# Editing a minibinder against the ribosomal processing cysteine protease Prp

The target is the ribosomal processing cysteine protease Prp from Proteinivorax.

Target sequence: MIKVKILKDGKDFSGYVVKGHSRYADRGNDIVCAGASSLTQTTAITLEKKLNLNLNIEVDDEKGYLRVVYPNNLSPLLQESVNLITEHMLIGLKEIEKQYGQYILVNVIEN

Starting binder sequence: SLEELLDAIEDALRRYGDEVARFVVSAHRRAFEEVGPKDEEPIRDFFEALFESAGSPDFFFFLRR

This is the structural model for those sequences.
Amino acid sequence: MIKVKILKDGKDFSGYVVKGHSRYADRGNDIVCAGASSLTQTTAITLEKKLNLNLNIEVDDEKGYLRVVYPNNLSPLLQESVNLITEHMLIGLKEIEKQYGQYILVNVIEN
Amino acid sequence: SLEELLDAIEDALRRYGDEVARFVVSAHRRAFEEVGPKDEEPIRDFFEALFESAGSPDFFFFLRR
């Protein structure tokens, strides 16, 4: 099972953690894994490379682990862009969870 | 257009199988449609990053399991 925890501080997203493997398919046709990977990995790449955020990223691909922590004190406009990109990821992951809830779990953790 | 970019992403992902490519792009398209056309620029940046990444042989580390 893939477990996604999306971190929220008030109205603003602050990061996310992805852990585990879907085990939906054994033959490399794991659409749940592909969908979750494309959403979560591309979010980090976009924030870092396109928006130039200084992310704290931890990866362990053997254990299926990705942790992304956003910097504090972003400008309001930059924070809006970060929130939009993160919401896009959340909505995509929730659509996958809706159909494949035995293989992926998505939670927003509010502080 | 973003739809043309999504079509290009799907084509790039076909090397992982047609079902994988269609599912991935469908999830991303649905997410874009639900988040709405409030500010396209951040979402365009996302899809550009996805397209660039789709060409990499190591993109889906979760699939390597």

Every structure here is computed, and each edit's effect is inferred from how a prediction scores the interface, not from measurement.

## H28Y, A49M and R65E

The starting binder is the incumbent, the best design so far. Its helical H28 hydrogen-bonds to target S38, helical A49 touches target T46, and tail residue R65 grazes target H21 and E62. What do H28Y, A49M and R65E do?

The candidate ranks far lower. Y28 keeps the hydrogen bond and M49 reaches target I45, K49 and K50, but binder A27, V35 and F46 each lose a contact. The larger side chains may displace their neighbours.

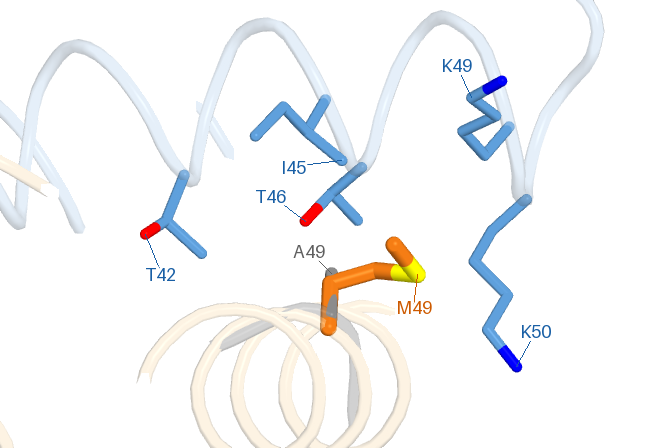
A49M beside target I45, T46, K49 and K50, with the old side chain gray, the new one orange and target residues blue. In every panel, a dashed line is a polar contact in that particular model; the text counts only contacts that most of the models share.

## A27V and F46R

Binder A27 touches target I96, while F46, on the next helix, lies against target L39, T42, T43, T46 and H88. How do A27V and F46R fare?

The modelled interface deteriorates sharply, and the binder cannot be placed reliably. Burying arginine's charge among these largely uncharged residues is a plausible cause, though valine may contribute.

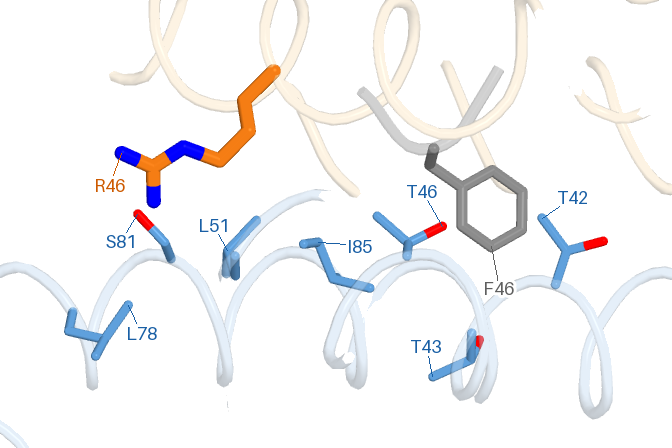
F46R, laid onto the earlier pose, near target T42, T43, T46 and I85.

## F46E and F62Y

Binder F46 occupies that same site, and tail residue F62 contacts target V18, C33, S37 and G64. What follows from F46E with F62Y?

This candidate is far inferior by the score, with no dependable placement. Glutamate probably suits the site no better than arginine, although the tyrosine's effect cannot be separated out.

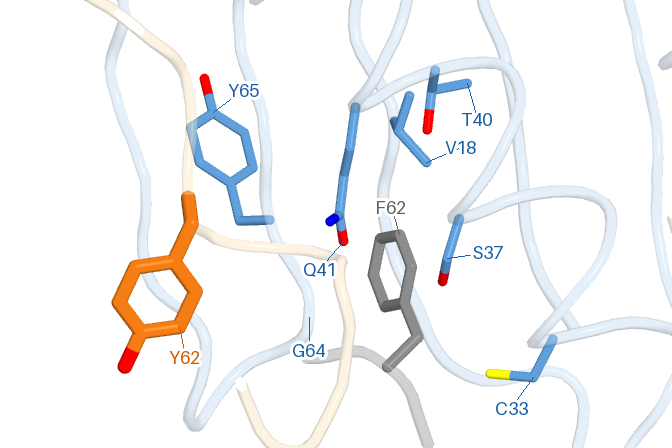
F62Y, laid onto the earlier pose, near target V18, C33, S37 and G64.

## F23P and H28Y

On one binder helix, F23 meets target I31, I96 and Y100, and H28 meets target S38 and L39. Where do F23P and H28Y leave the design?

It ranks much lower, and its position on the target is uncertain. Proline removes an aromatic ring and tends to break helices, but H28Y has now appeared in two poor candidates and may share the blame.

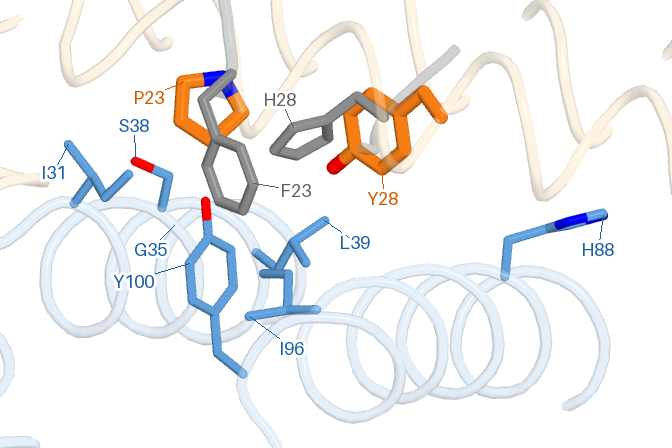
F23P and H28Y with target I31, S38, L39, I96 and Y100.

## A31F and E48K

Binder A31 sits against the target's helical H88 and I91, and E48 forms a salt bridge with target K50. What is the effect of A31F and E48K?

The score falls steeply, and the prediction settles on no trustworthy arrangement. Phenylalanine may be too bulky for the gap between helices, while lysine would turn an attraction into a repulsion.

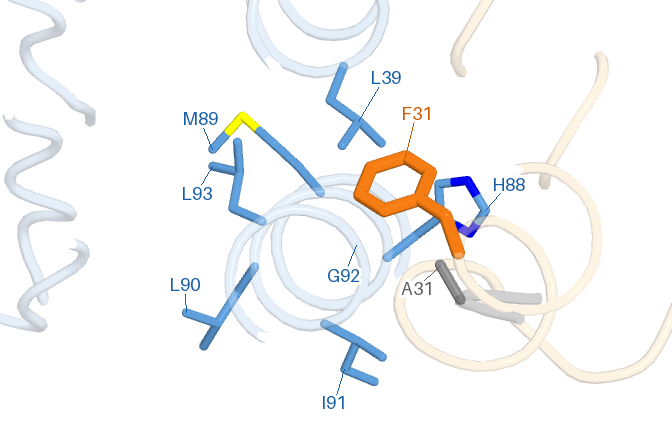
A31F, laid onto the earlier pose, near target H88, I91 and G92.

## E34Y and F47N

Binder E34 touches target I91 and lies near the like-charged target E95; helical F47 leans on target H88. How does the interface respond to E34Y and F47N?

It deteriorates greatly in the model. Y34 still meets target I91, but binder V35 no longer does, and N47 holds no lasting contact. Losing the ring at 47 may outweigh any relief from charge repulsion.

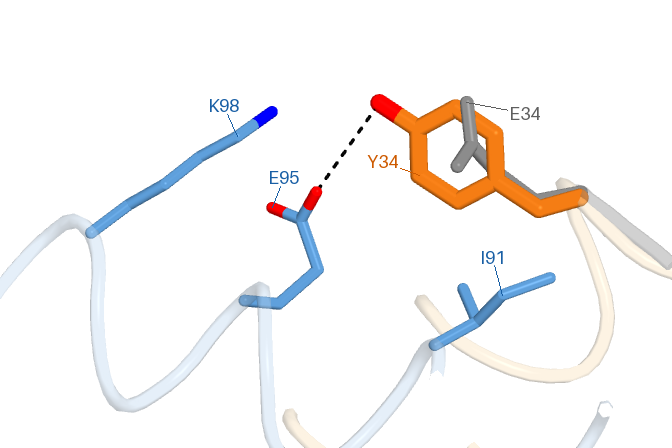
E34Y beside target I91, E95 and K98.

## F46S and F60R

Binder F46 covers the patch around target T42 and H88, and tail residue F60 rests on target A34, S37 and S38. What happens with F46S and F60R?

The candidate ranks far below the incumbent. S46 keeps only target T46, R60 merely brushes target Q41, and binder F47 and L50 lose their contacts. Small gains along the neighbouring helix apparently cannot replace two aromatic rings.

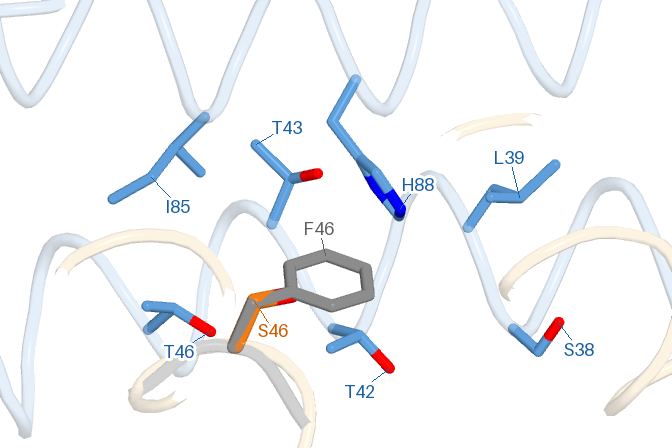
F46S with target L39, T42, T43, T46 and H88.

## D45Y and E52Y

The binder's helical D45 touches target K50, and E52 forms a salt bridge with it. How do D45Y and E52Y compare?

They are inferior by the score. Y45 contacts target K50 and L51, but Y52 finds no stable partner. Removing two negative charges beside a lysine probably costs more than the added surface returns.

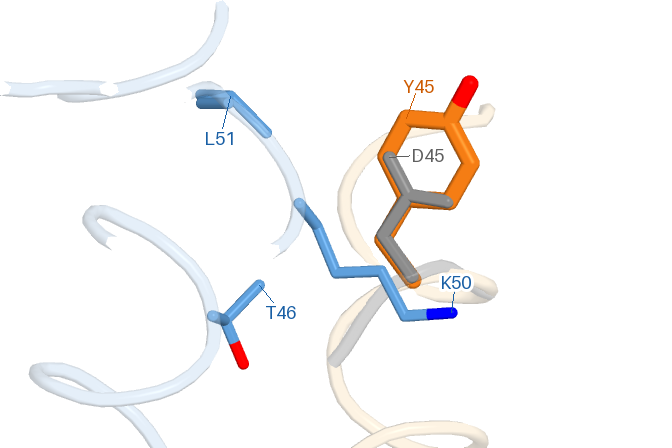
D45Y near target T46, K50 and L51.

## F23L, F47M and L50F

Binder F23 contacts target I31, I96 and Y100, F47 contacts target H88, and L50 contacts target T42. What comes of the hydrophobic swaps F23L, F47M and L50F?

The candidate ranks lower. L23 loses target I96, M47 only skims target H88, and F50 finds no new partner. Shape seems to matter here as well as hydrophobicity.

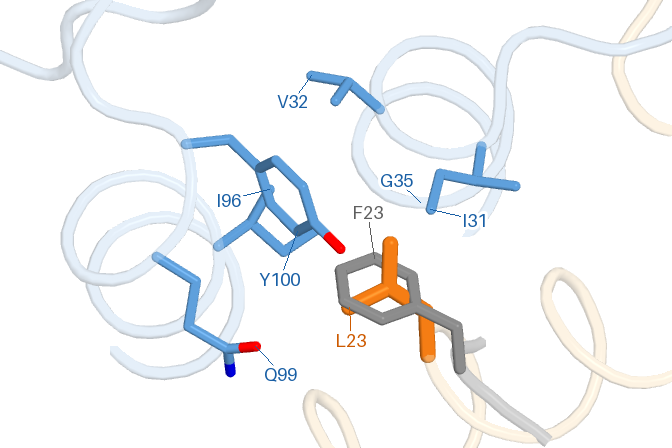
F23L near target I31, I96 and Y100.

## A27L and L63F

The binder's helical A27 touches only target I96, and tail residue L63 touches target D30 and A34. What do A27L and L63F bring?

The modelled interface improves, and this candidate becomes the incumbent. L27 adds target G35, L39, G92 and E95. The tail rearranges, putting F63 against target I2, V18, S37 and G64, much where binder F62 lay before. Both edits plausibly fill space better, and neither can be credited alone.

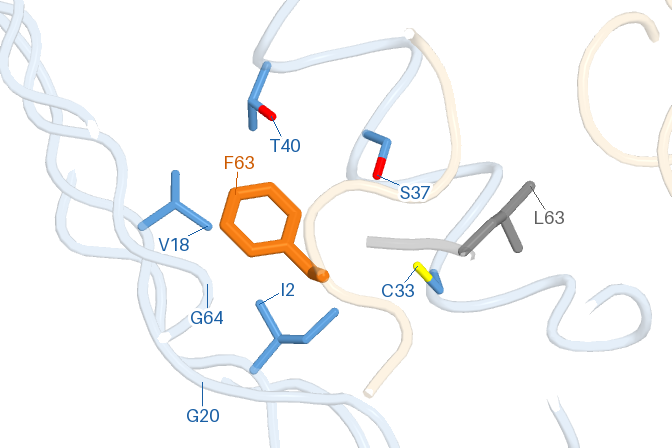
L63F, with the old binder laid onto the new pose, near target I2, V18, S37 and G64.

## F46Y, L50A and F61H

In this incumbent, F46 contacts target T42, T43, T46 and H88, L50 grazes target S38 and T42, and tail residue F61 touches target C33. How do F46Y, L50A and F61H perform?

The design ranks lower. Y46 hydrogen-bonds to target T43 and the backbone of L39, A50 touches target T42, and H61 moves to target D61. Meanwhile binder H28 loses close contact with target S38 and L39, so the new bonds may come at the expense of nearby fit.

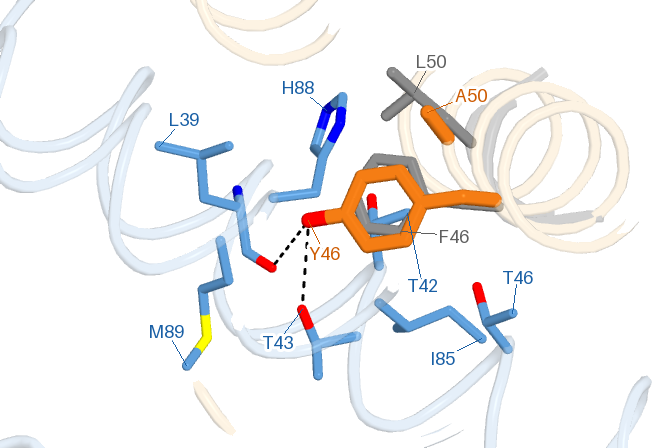
F46Y and L50A with target L39, T42, T43, T46 and H88.

## A31I and F60Y

Binder A31 touches target H88 and I91, while F60 has a backbone hydrogen bond to target S37 and rests on S38. Where do A31I and F60Y land?

The score is essentially unchanged, and the incumbent stays. I31 meets target H88 and G92, and Y60 hydrogen-bonds to the backbone of target D30, but binder L27 loses several neighbours. Gains and losses may cancel.

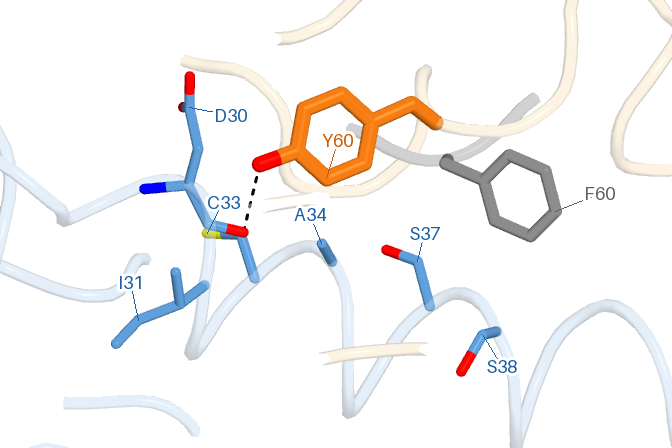
F60Y near target D30, C33 and A34.

## L27A and F63D

Binder L27 spans target G35, L39, G92, E95 and I96, and F63 lies by the target's strand residues I2 and V18. What results from L27A and F63D?

The modelled interface deteriorates. A27 retains only target I96, D63 leaves the hydrophobic site and just reaches target R27, and binder R30 loses its salt bridge with target E95. Aspartate is probably a poor match for the surface the ring covered.

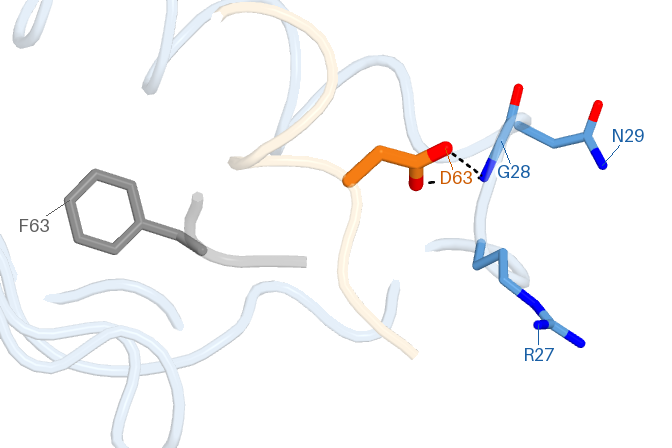
F63D, with the old binder laid onto the new pose, near target R27, G28 and N29.

## L27T, D45E and R65H

Binder L27 fills the space by target G92 and I96, D45 touches target K50, and R65 hydrogen-bonds with target H21 and E62. What do L27T, D45E and R65H change?

The candidate is superior by the score and takes over as incumbent. T27 keeps target G92 and I96, E45 stays on target K50, and H65 is only lightly engaged. Binder F23 regains target I96 and binder I43 reaches target I85. The smaller threonine may let the helices settle, but the contacts do not clearly explain the gain.

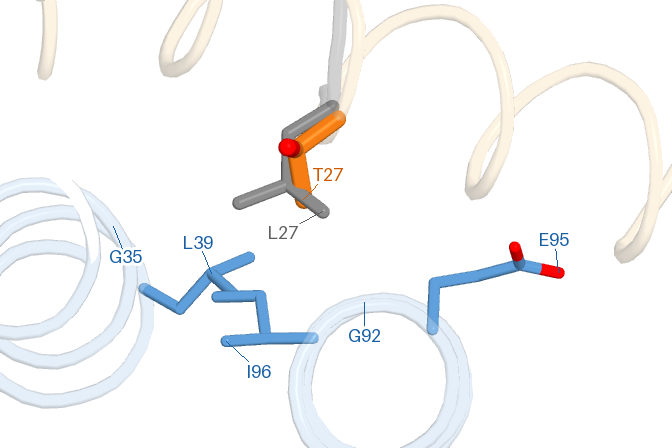
L27T near target G35, L39, G92, E95 and I96.

## A31N, E52H and F62S

Binder A31 faces target H88 and I91, E52 pairs with target K50, and F62 now contacts target Q41, V59, D61, G64 and Y65. How do A31N, E52H and F62S rank?

They rank far lower, leaving the binder's placement unresolved. A polar group in a tight gap, a lost negative charge and a missing ring could each be responsible.

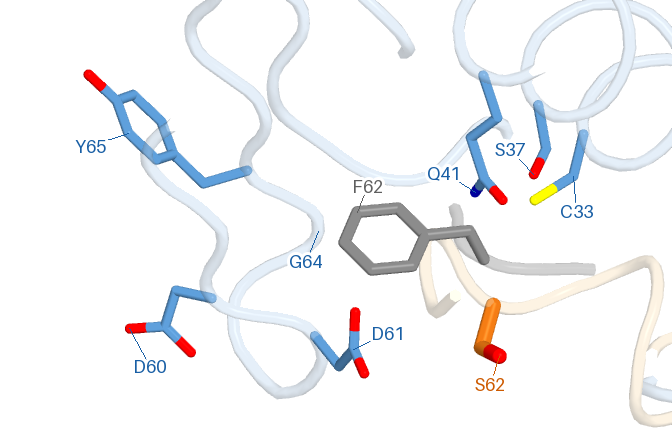
F62S with target S37, Q41, D61, G64 and Y65.

## F32Y, A49D and F61R

Binder F32 grazes target H88, A49 lies loosely by target T46 and K50, and F61 rests on target G28, C33 and A34. What follows F32Y, A49D and F61R?

The candidate is inferior by the score. Y32 remains marginal, while D49 forms a salt bridge with target K50 and R61 forms one with target D61. These pairs may not repay the ring's departure from target C33 and binder F46's loss of target T46.

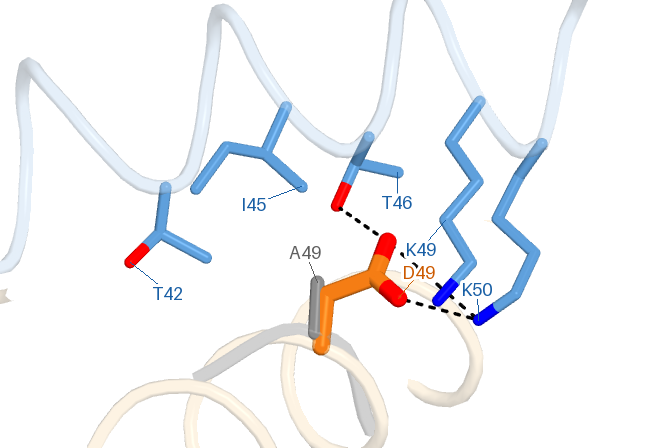
A49D near target I45, T46 and K50.

## V24M and F61D

Helical V24 and tail residue F61 of the binder both touch target A34, with F61 also on target G28 and C33. What do V24M and F61D do?

The modelled interface deteriorates severely. M24 adds target S38, which binder H28 no longer lies against, and D61 makes no persistent contact. Methionine may crowd the histidine, and aspartate seems unable to stand in for the ring.

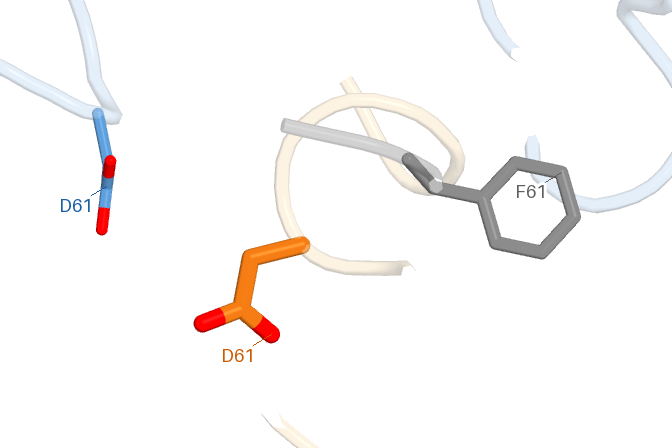
Binder F61D, with the old binder laid onto the new pose, near the target's own D61.

## H28Q, E45D and F47M

Binder H28 hydrogen-bonds to target S38 and H88 and touches L39, E45 meets target K50, and F47 meets target H88. How do H28Q, E45D and F47M fare?

The design ranks lower. Q28 keeps only target L39, D45 still touches target K50, and M47 again makes slight contact with target H88. The lost hydrogen bonds and ring are likelier causes than the shorter acid.

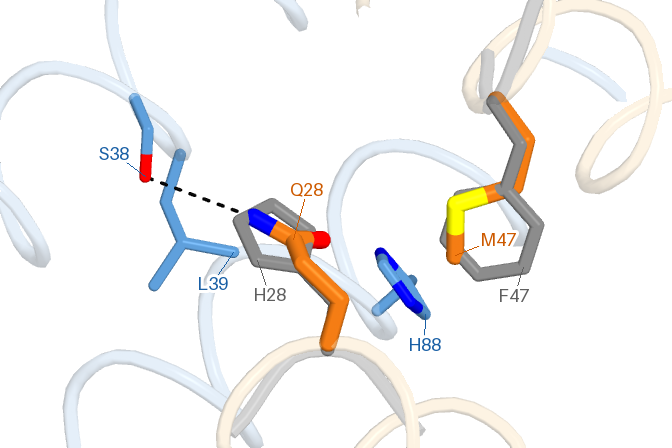
H28Q and F47M with target S38, L39 and H88.

## The resulting design

The best design overall carries A27T, D45E, L63F and R65H relative to the start. It ranks far higher than the starting binder, and its interface is predicted with confidence.

Final binder sequence: SLEELLDAIEDALRRYGDEVARFVVSTHRRAFEEVGPKDEEPIREFFEALFESAGSPDFFFFFRH

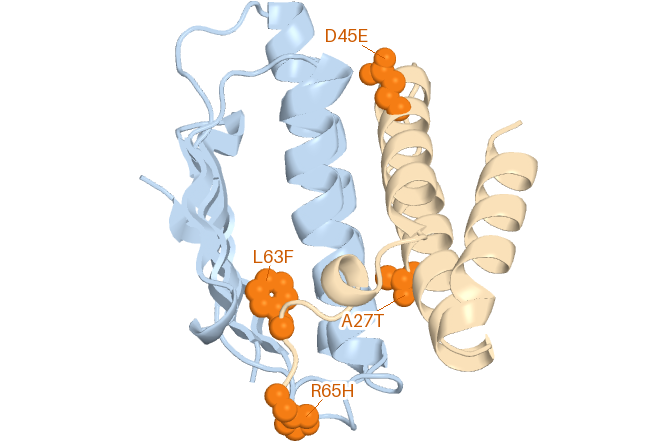
The whole final complex, with the target pale blue, the binder pale orange and side chains that differ from the start as orange spheres.

## What the target wants from a binder

The predictions favor two helices laid against the target's helical face, followed by an aromatic tail. Because edits always came in groups, each single-position preference is an inference.

On the helices, they favor phenylalanine at binder 46 against target T42, T43, T46 and H88, at 47 against target H88, and at 23 against target I31, I96 and Y100. Histidine at 28 supplies hydrogen bonds to target S38 and H88. Binder V35, P42 and I43 cover the area around target L84, though they were never varied. Position 27 accommodates threonine or leucine. Position 31 suits alanine and appears to tolerate isoleucine, whereas candidates with phenylalanine or asparagine there rank far lower.

In the tail, the predictions favor phenylalanine at binder 61 by target C33, at 62 by target V59 and Y65, and at 63 by target I2 and V18; tyrosine seems acceptable at 60. At the edges, they favor acidic residues at binder 45 and 52 near target K50, and the best design pairs binder R30 with target E95.

The things to avoid are charged or small polar replacements for the interface phenylalanines, proline within a contacting helix, and removal of the acids near target K50. A new hydrogen bond or salt bridge is no assurance of stronger predicted binding when existing hydrophobic contacts are lost along the way.